Fitting a minibinder to a pyridoxamine 5'-phosphate oxidase domain protein

A site that mixes exposed hydrocarbon with charged and polar groups poses a double problem: a binder must shield the former from water without leaving the latter buried and unpaired. Such a site, on a pyridoxamine 5'-phosphate oxidase N-terminal domain-containing protein from Anaerolineaceae, was explored by mutating a 67-residue minibinder. All structures and changes in binding described here were computed, and none was measured.

Target sequence: MEHTPVTLPPWAQKAQFINLTTFRRNGQAVPTPVWFVAHEGRLYVMTNIQSGKAKRIRATGKARVAPSDVHGNPLGEFVEVRARPVEDESLRRALDAAFDRKYGIQRKIISLVANLRARQTGAPMYFIELELLDTPR

Starting binder sequence: MTKKEIKKELLKKFLKDLSKIFQELYDASKKAGDYPDPPEYYWAAEYYLNRRGYTIEQFVEELKKVQ

Backbone model:
Amino acid sequence: MEHTPVTLPPWAQKAQFINLTTFRRNGQAVPTPVWFVAHEGRLYVMTNIQSGKAKRIRATGKARVAPSDVHGNPLGEFVEVRARPVEDESLRRALDAAFDRKYGIQRKIISLVANLRARQTGAPMYFIELELLDTPR
Amino acid sequence: MTKKEIKKELLKKFLKDLSKIFQELYDASKKAGDYPDPPEYYWAAEYYLNRRGYTIEQFVEELKKVQ
């Protein structure tokens, strides 16, 4: 059986940030800038399990993404995505390694600064899978 | 004063200030029922450093040298 790879947008290989827009129950859009990695034809985001975006995704399964600057200003077209929590442990380990390869220096800055004070988060890394529903142009 | 002494004390001040900024960001987000993501911490650090004439890349390089 042949396996056809899913083609991600060209920006997925070089962008440092995406605008991840999630939705409240009333439909209100909530844009946030996030780090992401591309892995096996899908995009993945790392966030706190108790974050507002994680809660909204658990409630709706809907989001849209665009490449962005660090402030979340879109640099390209938005794409609708299906968003799901990552529950597979081996995938979580692979994603943690992928984020470390892409953002290792930046993660070290945050870790070093956080360690100057008592640790603020004890929660494990929470990953969200983003499957593109249409290819942006 | 030598360059090394000024760098170490300045680096210590930057780390202390950033720790306080990160704590304030975390507290404000948590009060609103949310948590900051890594880009928000990174942006706060970049904003703080840029106003003082440094890039975040320069800061990272100095951290690597001093450990």

In the starting model, binder helices 1 and 3 lay against the target helix running from I105 to R117. Helix 2 met target F17, V34, W35, V70 and H71, while the loop preceding it faced the stretch from target T47 to K53. Below, residues belong to the binder unless assigned to the target. Each candidate was built on, and compared with, the best design so far, called the working design.

The first candidate combined L15F, D34N, D37L and V60T and was disfavored by the calculation. D37 had formed a hydrogen bond with target T47 and a salt bridge with target K53, neither of which leucine can make. D34 had bonded to the backbone of target G52, while L15 and V60 had rested on the target helix. The candidate could not be placed reliably, so the cause remained uncertain.

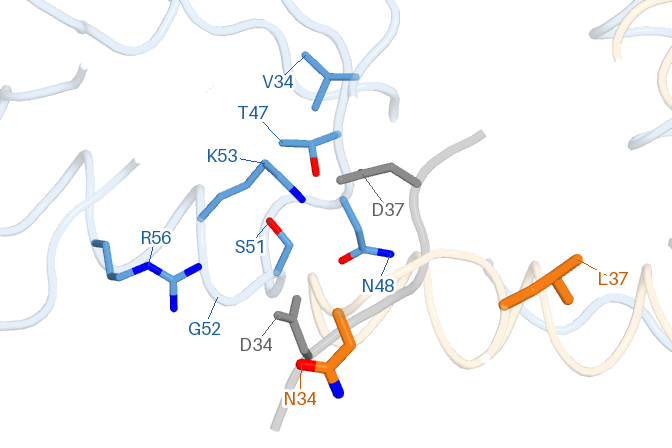
D34N and D37L, laid onto the earlier design's pose near target T47, G52 and K53, with old side chains gray, new ones orange and target residues blue. Here and below, any dashes link polar atoms that lie close in one sampled model; the text goes by what most predictions agree on, which may be fewer bonds.

G33V with Y35I came out behind in the prediction. G33 had only grazed target G52, whereas Y35 had lain against target N48 and Q50. Two β-branched residues may have restricted the loop's shape, but no dependable pose emerged to show this.

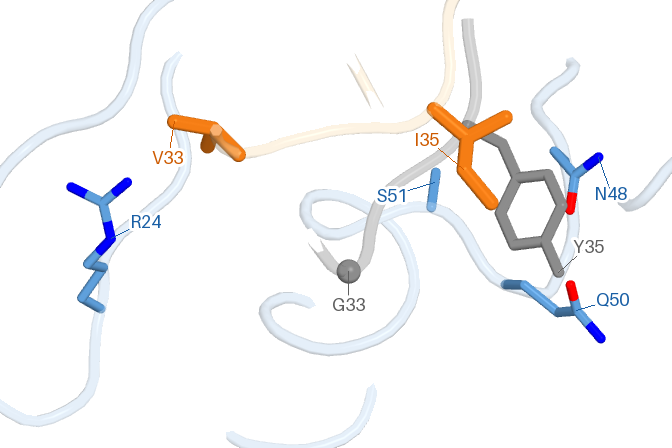
G33V and Y35I beside target R24, N48, Q50 and S51.

For Y35K with L63F, predicted affinity was lower. The first mutation removed the ring facing target N48 and Q50, and the second enlarged the side chain on target L112. The binding mode was again unresolved, although a lysine near target K53 could plausibly have been repelled.

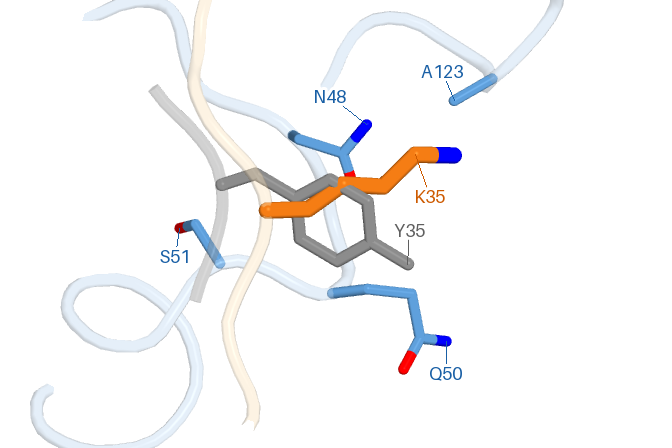
Y35K near target N48, Q50 and S51.

L15F and P39N together were predicted to be tolerated, with no clear gain, and the starting design was retained. Position 15 shifted its contact from target L116 to V113. N39 kept proline's contacts with target F17, V34 and W35 and added a hydrogen bond to the backbone of target P33, while V60 left target I105. The new bond may only have repaid the cost of removing the amide from water.

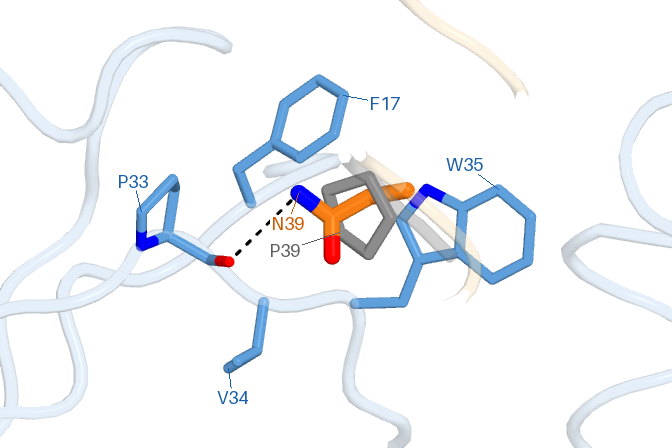
P39N among target F17, P33, V34 and W35.

The predicted effect of W43S with V60K was neutral, and neither was kept. Serine preserved the hydrogen bond to target H71 without tryptophan's packing against target V70 and H71, suggesting that the large ring was dispensable. K60 still touched target I105 and I109, presumably through its methylene groups.

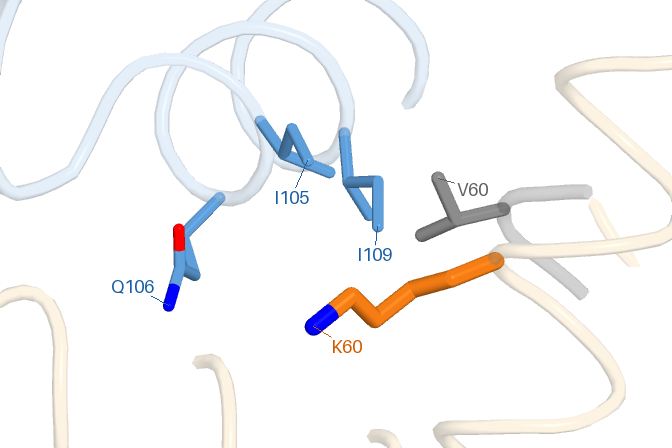
V60K beside target I105, Q106 and I109.

A candidate carrying K16E, K20D, Y35E and W43E came out ahead in the prediction and became the working design. Neither lysine had held a steady target contact, and of their replacements only E16 brushed the target, at L116. E35 lay against target N48 and S51, E43 retained contact with target V70 and the bond to H71, and D34 gained a salt bridge to target R56, although V60 lost target I109. The added negative charge probably suited this basic site, but no single mutation could be credited.

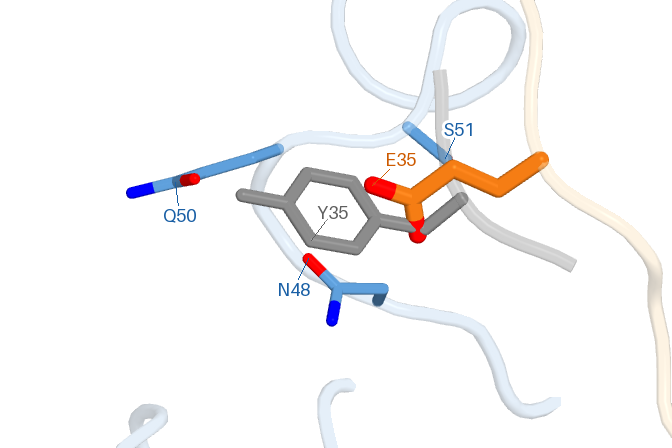
Y35E near target N48, Q50 and S51.

E43R with L63M left predicted affinity about the same and was not carried forward. R43 lay against target V70 and H71, bonding to the backbone of the former in place of glutamate's bond to the latter. M63 met target L112 more fully than leucine had. Position 43 thus appeared to accept either charge.

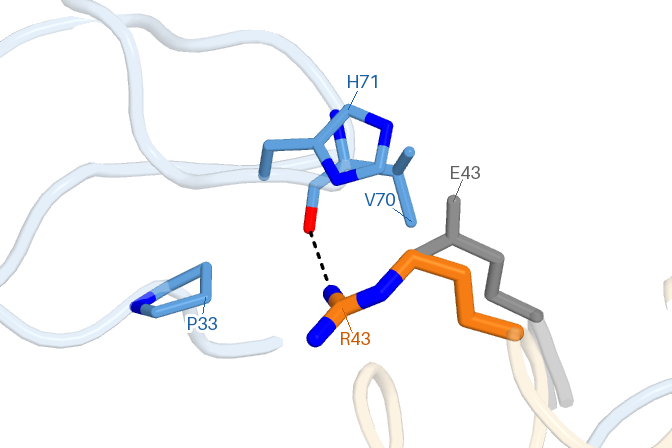
E43R beside target P33, V70 and H71.

The calculation disfavored F22V with A32N. F22 had covered target I110 and V113, and A32 had made a backbone hydrogen bond to target R24. Valine was perhaps too short to replace the ring, though the model gave no trustworthy placement from which to judge.

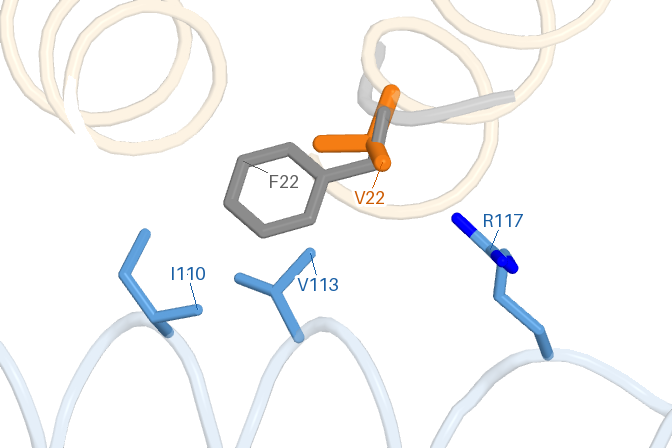
F22V facing target I110, V113 and R117.

With S19A and I56V, predicted affinity was higher, and both entered the working design. Each smaller residue kept its partner, target R117 for A19 and target I109 for V56. Elsewhere, E16 and D20 gained salt bridges to target R117 and V60 regained target I109, while some contacts lapsed, including the bond from E43 to target H71. Trimming these side chains may have let the helices settle so that the acids introduced earlier could reach the arginine.

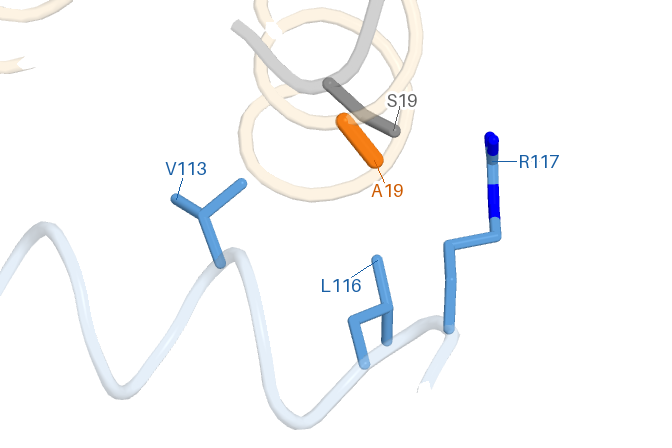
S19A near target V113, L116 and R117.

D34E with L63Y was predicted to be advantageous, and the pair was adopted. E34 maintained the salt bridge to target R56, while Y63 rested against target L112, which leucine had scarcely reached. Better coverage of that nonpolar residue, an easier reach for the longer acid, or both could explain the gain.

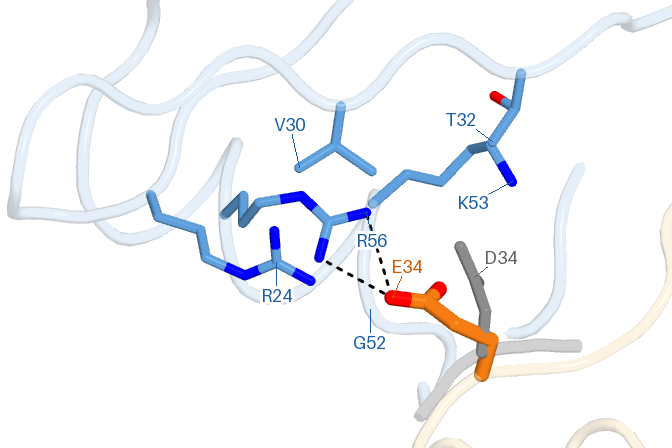
D34E among target R24, K53 and R56.

L15Y with V56M came out far behind in the prediction. L15 had contacted target L112 and V113, and V56 had contacted target I109. No reliable complex was obtained. Since phenylalanine had been tolerated at position 15, a buried tyrosine hydroxyl or crowding by methionine seemed a likelier cause than the ring itself.

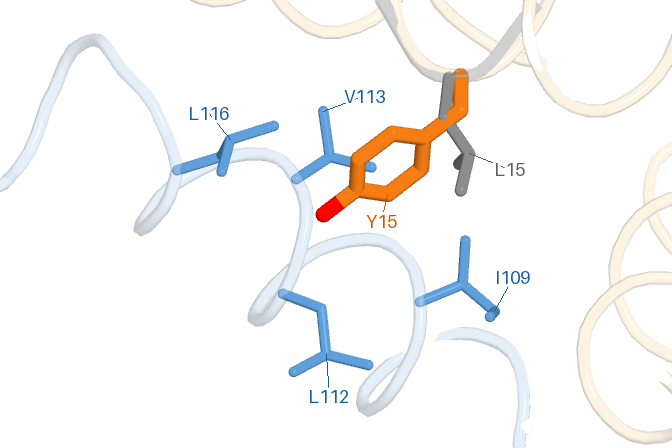
L15Y facing target I109, L112, V113 and L116.

For E34S with P39W, the predicted effect was strongly negative. S34 lost the salt bridge to target R56 and found no steady partner. W39 kept target F17 and W35, reached target V70 and bonded to the backbone of target P33, but it and D37 both lost target V34, and E43 lost target V70. The new contacts apparently could not offset the missing charge or the disturbance from a bulky ring.

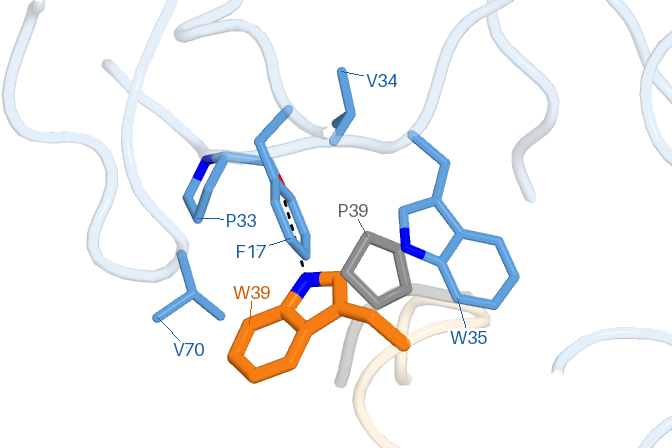
P39W among target F17, P33, V34, W35 and V70.

E35Q and A45Q were together predicted to be severely damaging. Q35 kept glutamate's hydrogen bond to target N48 and added contact with target Q50 and S51, while Q45, like alanine, only skimmed the target helix. L18 lost target V113 and Y42 lost target I109. These modest shifts did not readily explain so large an effect; the lost charge, or a polar amide beside the target's isoleucines, may have mattered.

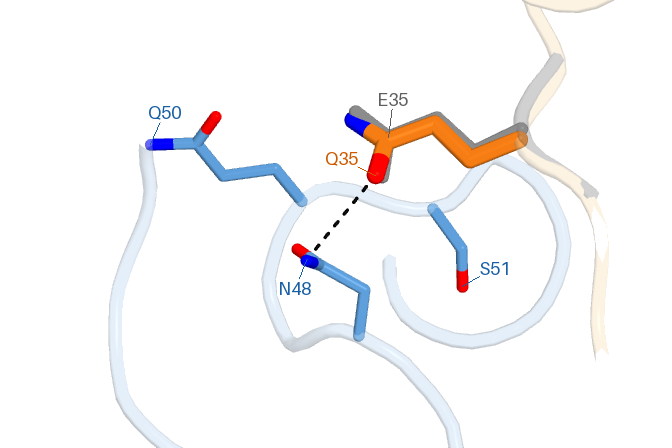
E35Q near target N48, Q50 and S51.

D37N with A45V was favored by the calculation, giving a new working design. N37 made a hydrogen bond to target K53 where aspartate had made a salt bridge, and V45 settled against target I109, which alanine had hardly touched. E35 released its bond to target N48 and instead contacted target S51, bonded to the backbone of target G52 and took over the salt bridge to target K53. The loop seemed to have reassigned its charge pairing while valine extended the nonpolar contact.

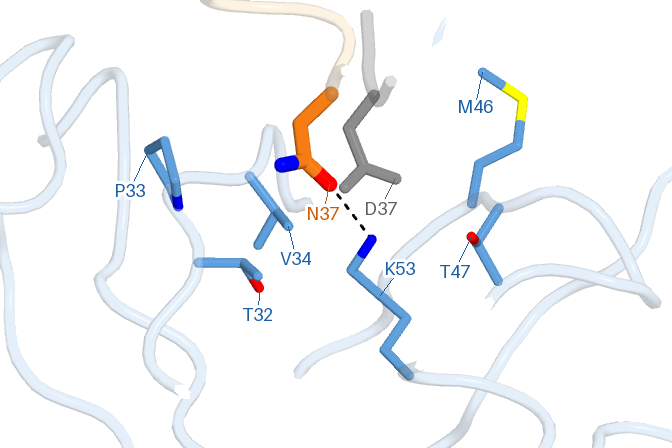
D37N beside target V34, T47 and K53.

Predicted affinity was much lower with F22I and Y42F. I22 held target V113 but lost target I110, as did Y41, and E35 lost its bonds to target G52 and K53. F42 reproduced tyrosine's contacts with target W35, Q106 and I109. This pointed to the missing ring at position 22, consistent with the F22V candidate, although neither isolated it.

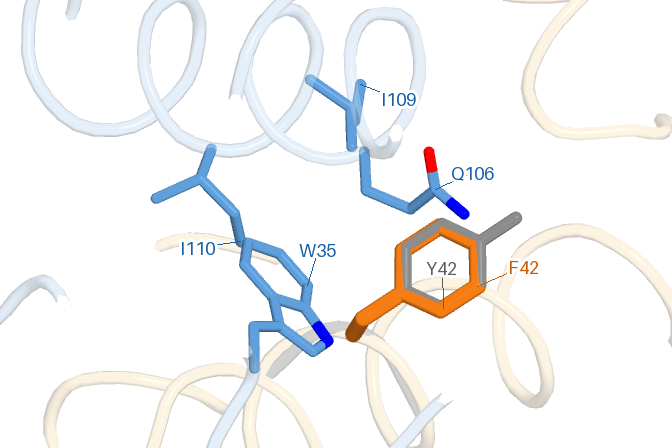
Y42F among target W35, Q106, I109 and I110.

The combination of L18I and E35M was strongly disfavored by the calculation. I18 stayed on target V113. M35 lay against target N48 and S51 but lacked glutamate's hydrogen bond to target G52 and salt bridge to target K53, the most plausible source of the penalty.

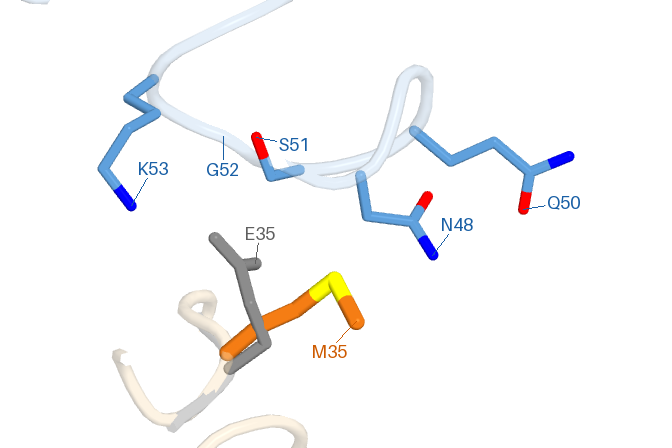
E35M near target N48, S51, G52 and K53.

E35T with P38V had a large negative predicted effect. T35 retained only the contact with target S51. V38 still met target W35, but E40 left target P33 and E43 no longer bonded to target H71. Besides the loss of the acid, removing proline may have loosened the start of helix 2.

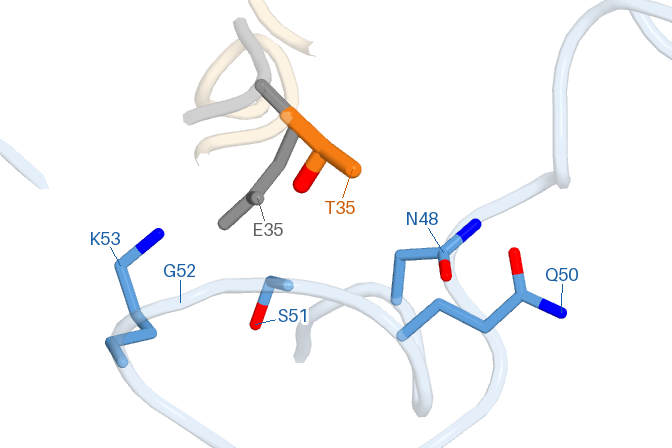
E35T near target S51, G52 and K53.

E35Q, paired with the reversion N37D, came out behind in the prediction. D37 recovered its hydrogen bond to target T47 and salt bridge to target K53, while Q35 turned from target G52 and K53 to N48. P39 and E40 both lost target P33. In this background, the negative charge appeared better placed at position 35 than at 37.

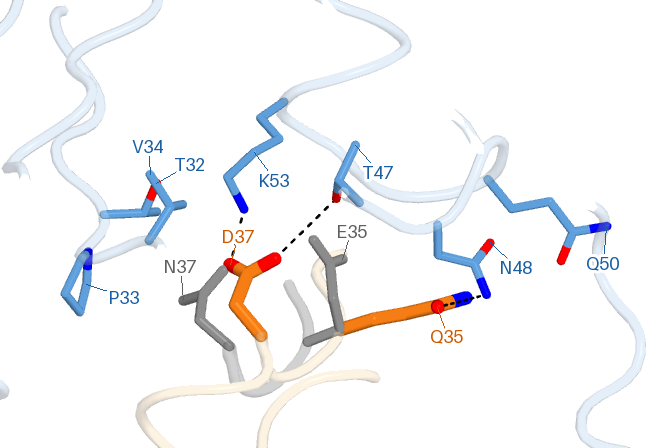
N37D and E35Q beside target P33, T47, N48 and K53.

Y42V with E43L was predicted to be tolerated but offered no advantage, so the working design stood. V42 kept target W35 and Q106 and exchanged target I109 for I110. L43 stayed on target V70 without the bond to target H71. Neither that bond nor the tyrosine ring seemed essential.

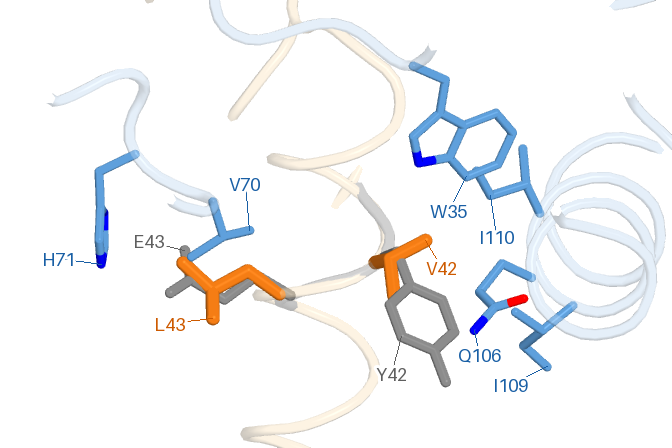
Y42V and E43L among target W35, V70, H71, Q106, I109 and I110.

The best design overall was therefore the one completed by D37N and A45V, which also carried K16E, S19A, K20D, D34E, Y35E, W43E, I56V and L63Y. Its predicted affinity was far higher than that of the starting binder, and its interface was modelled with confidence.

Final binder sequence: MTKKEIKKELLKKFLEDLADIFQELYDASKKAGEEPNPPEYYEAVEYYLNRRGYTVEQFVEEYKKVQ

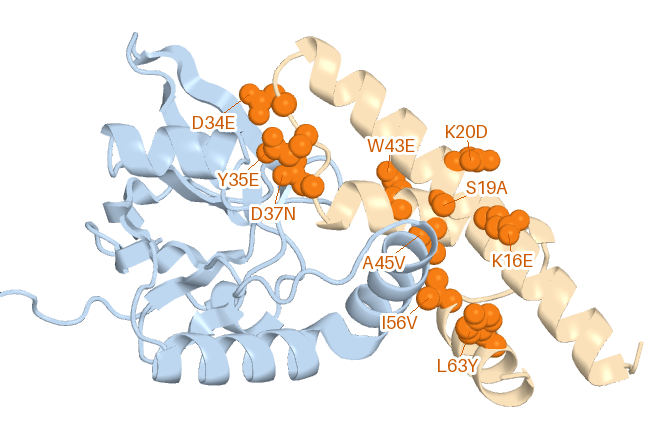
The whole final complex, with the target pale blue, the binder pale orange and side chains that differ from the start as orange spheres.

Taken together, the predictions favored a nonpolar face bordered by acids, although mutations always came in groups and individual roles remained inferences. L15, L18 and F22 covered target V113, with F22 and Y41 on target I110. V45, V56, F59 and V60 surrounded target I109, Y63 reached target L112, and P38, P39 and Y42 met target W35. At the border, D20 paired with target R117, E34 with target R24 and R56, and E35 with target K53, supported by a neutral amide at position 37.

The preferred binder thus had an aromatic ring at position 22, glutamates at 34 and 35, a small residue at 19, and compact nonpolar side chains at 45 and 56. Positions 42 and especially 43 accepted varied chemistry. The predictions argued against replacing E35 or shrinking F22 and, on thinner evidence, against removing the acid at 34 or the proline at 38, or introducing tyrosine at 15, leucine at 37, tryptophan at 39, glutamine at 45 or methionine at 56.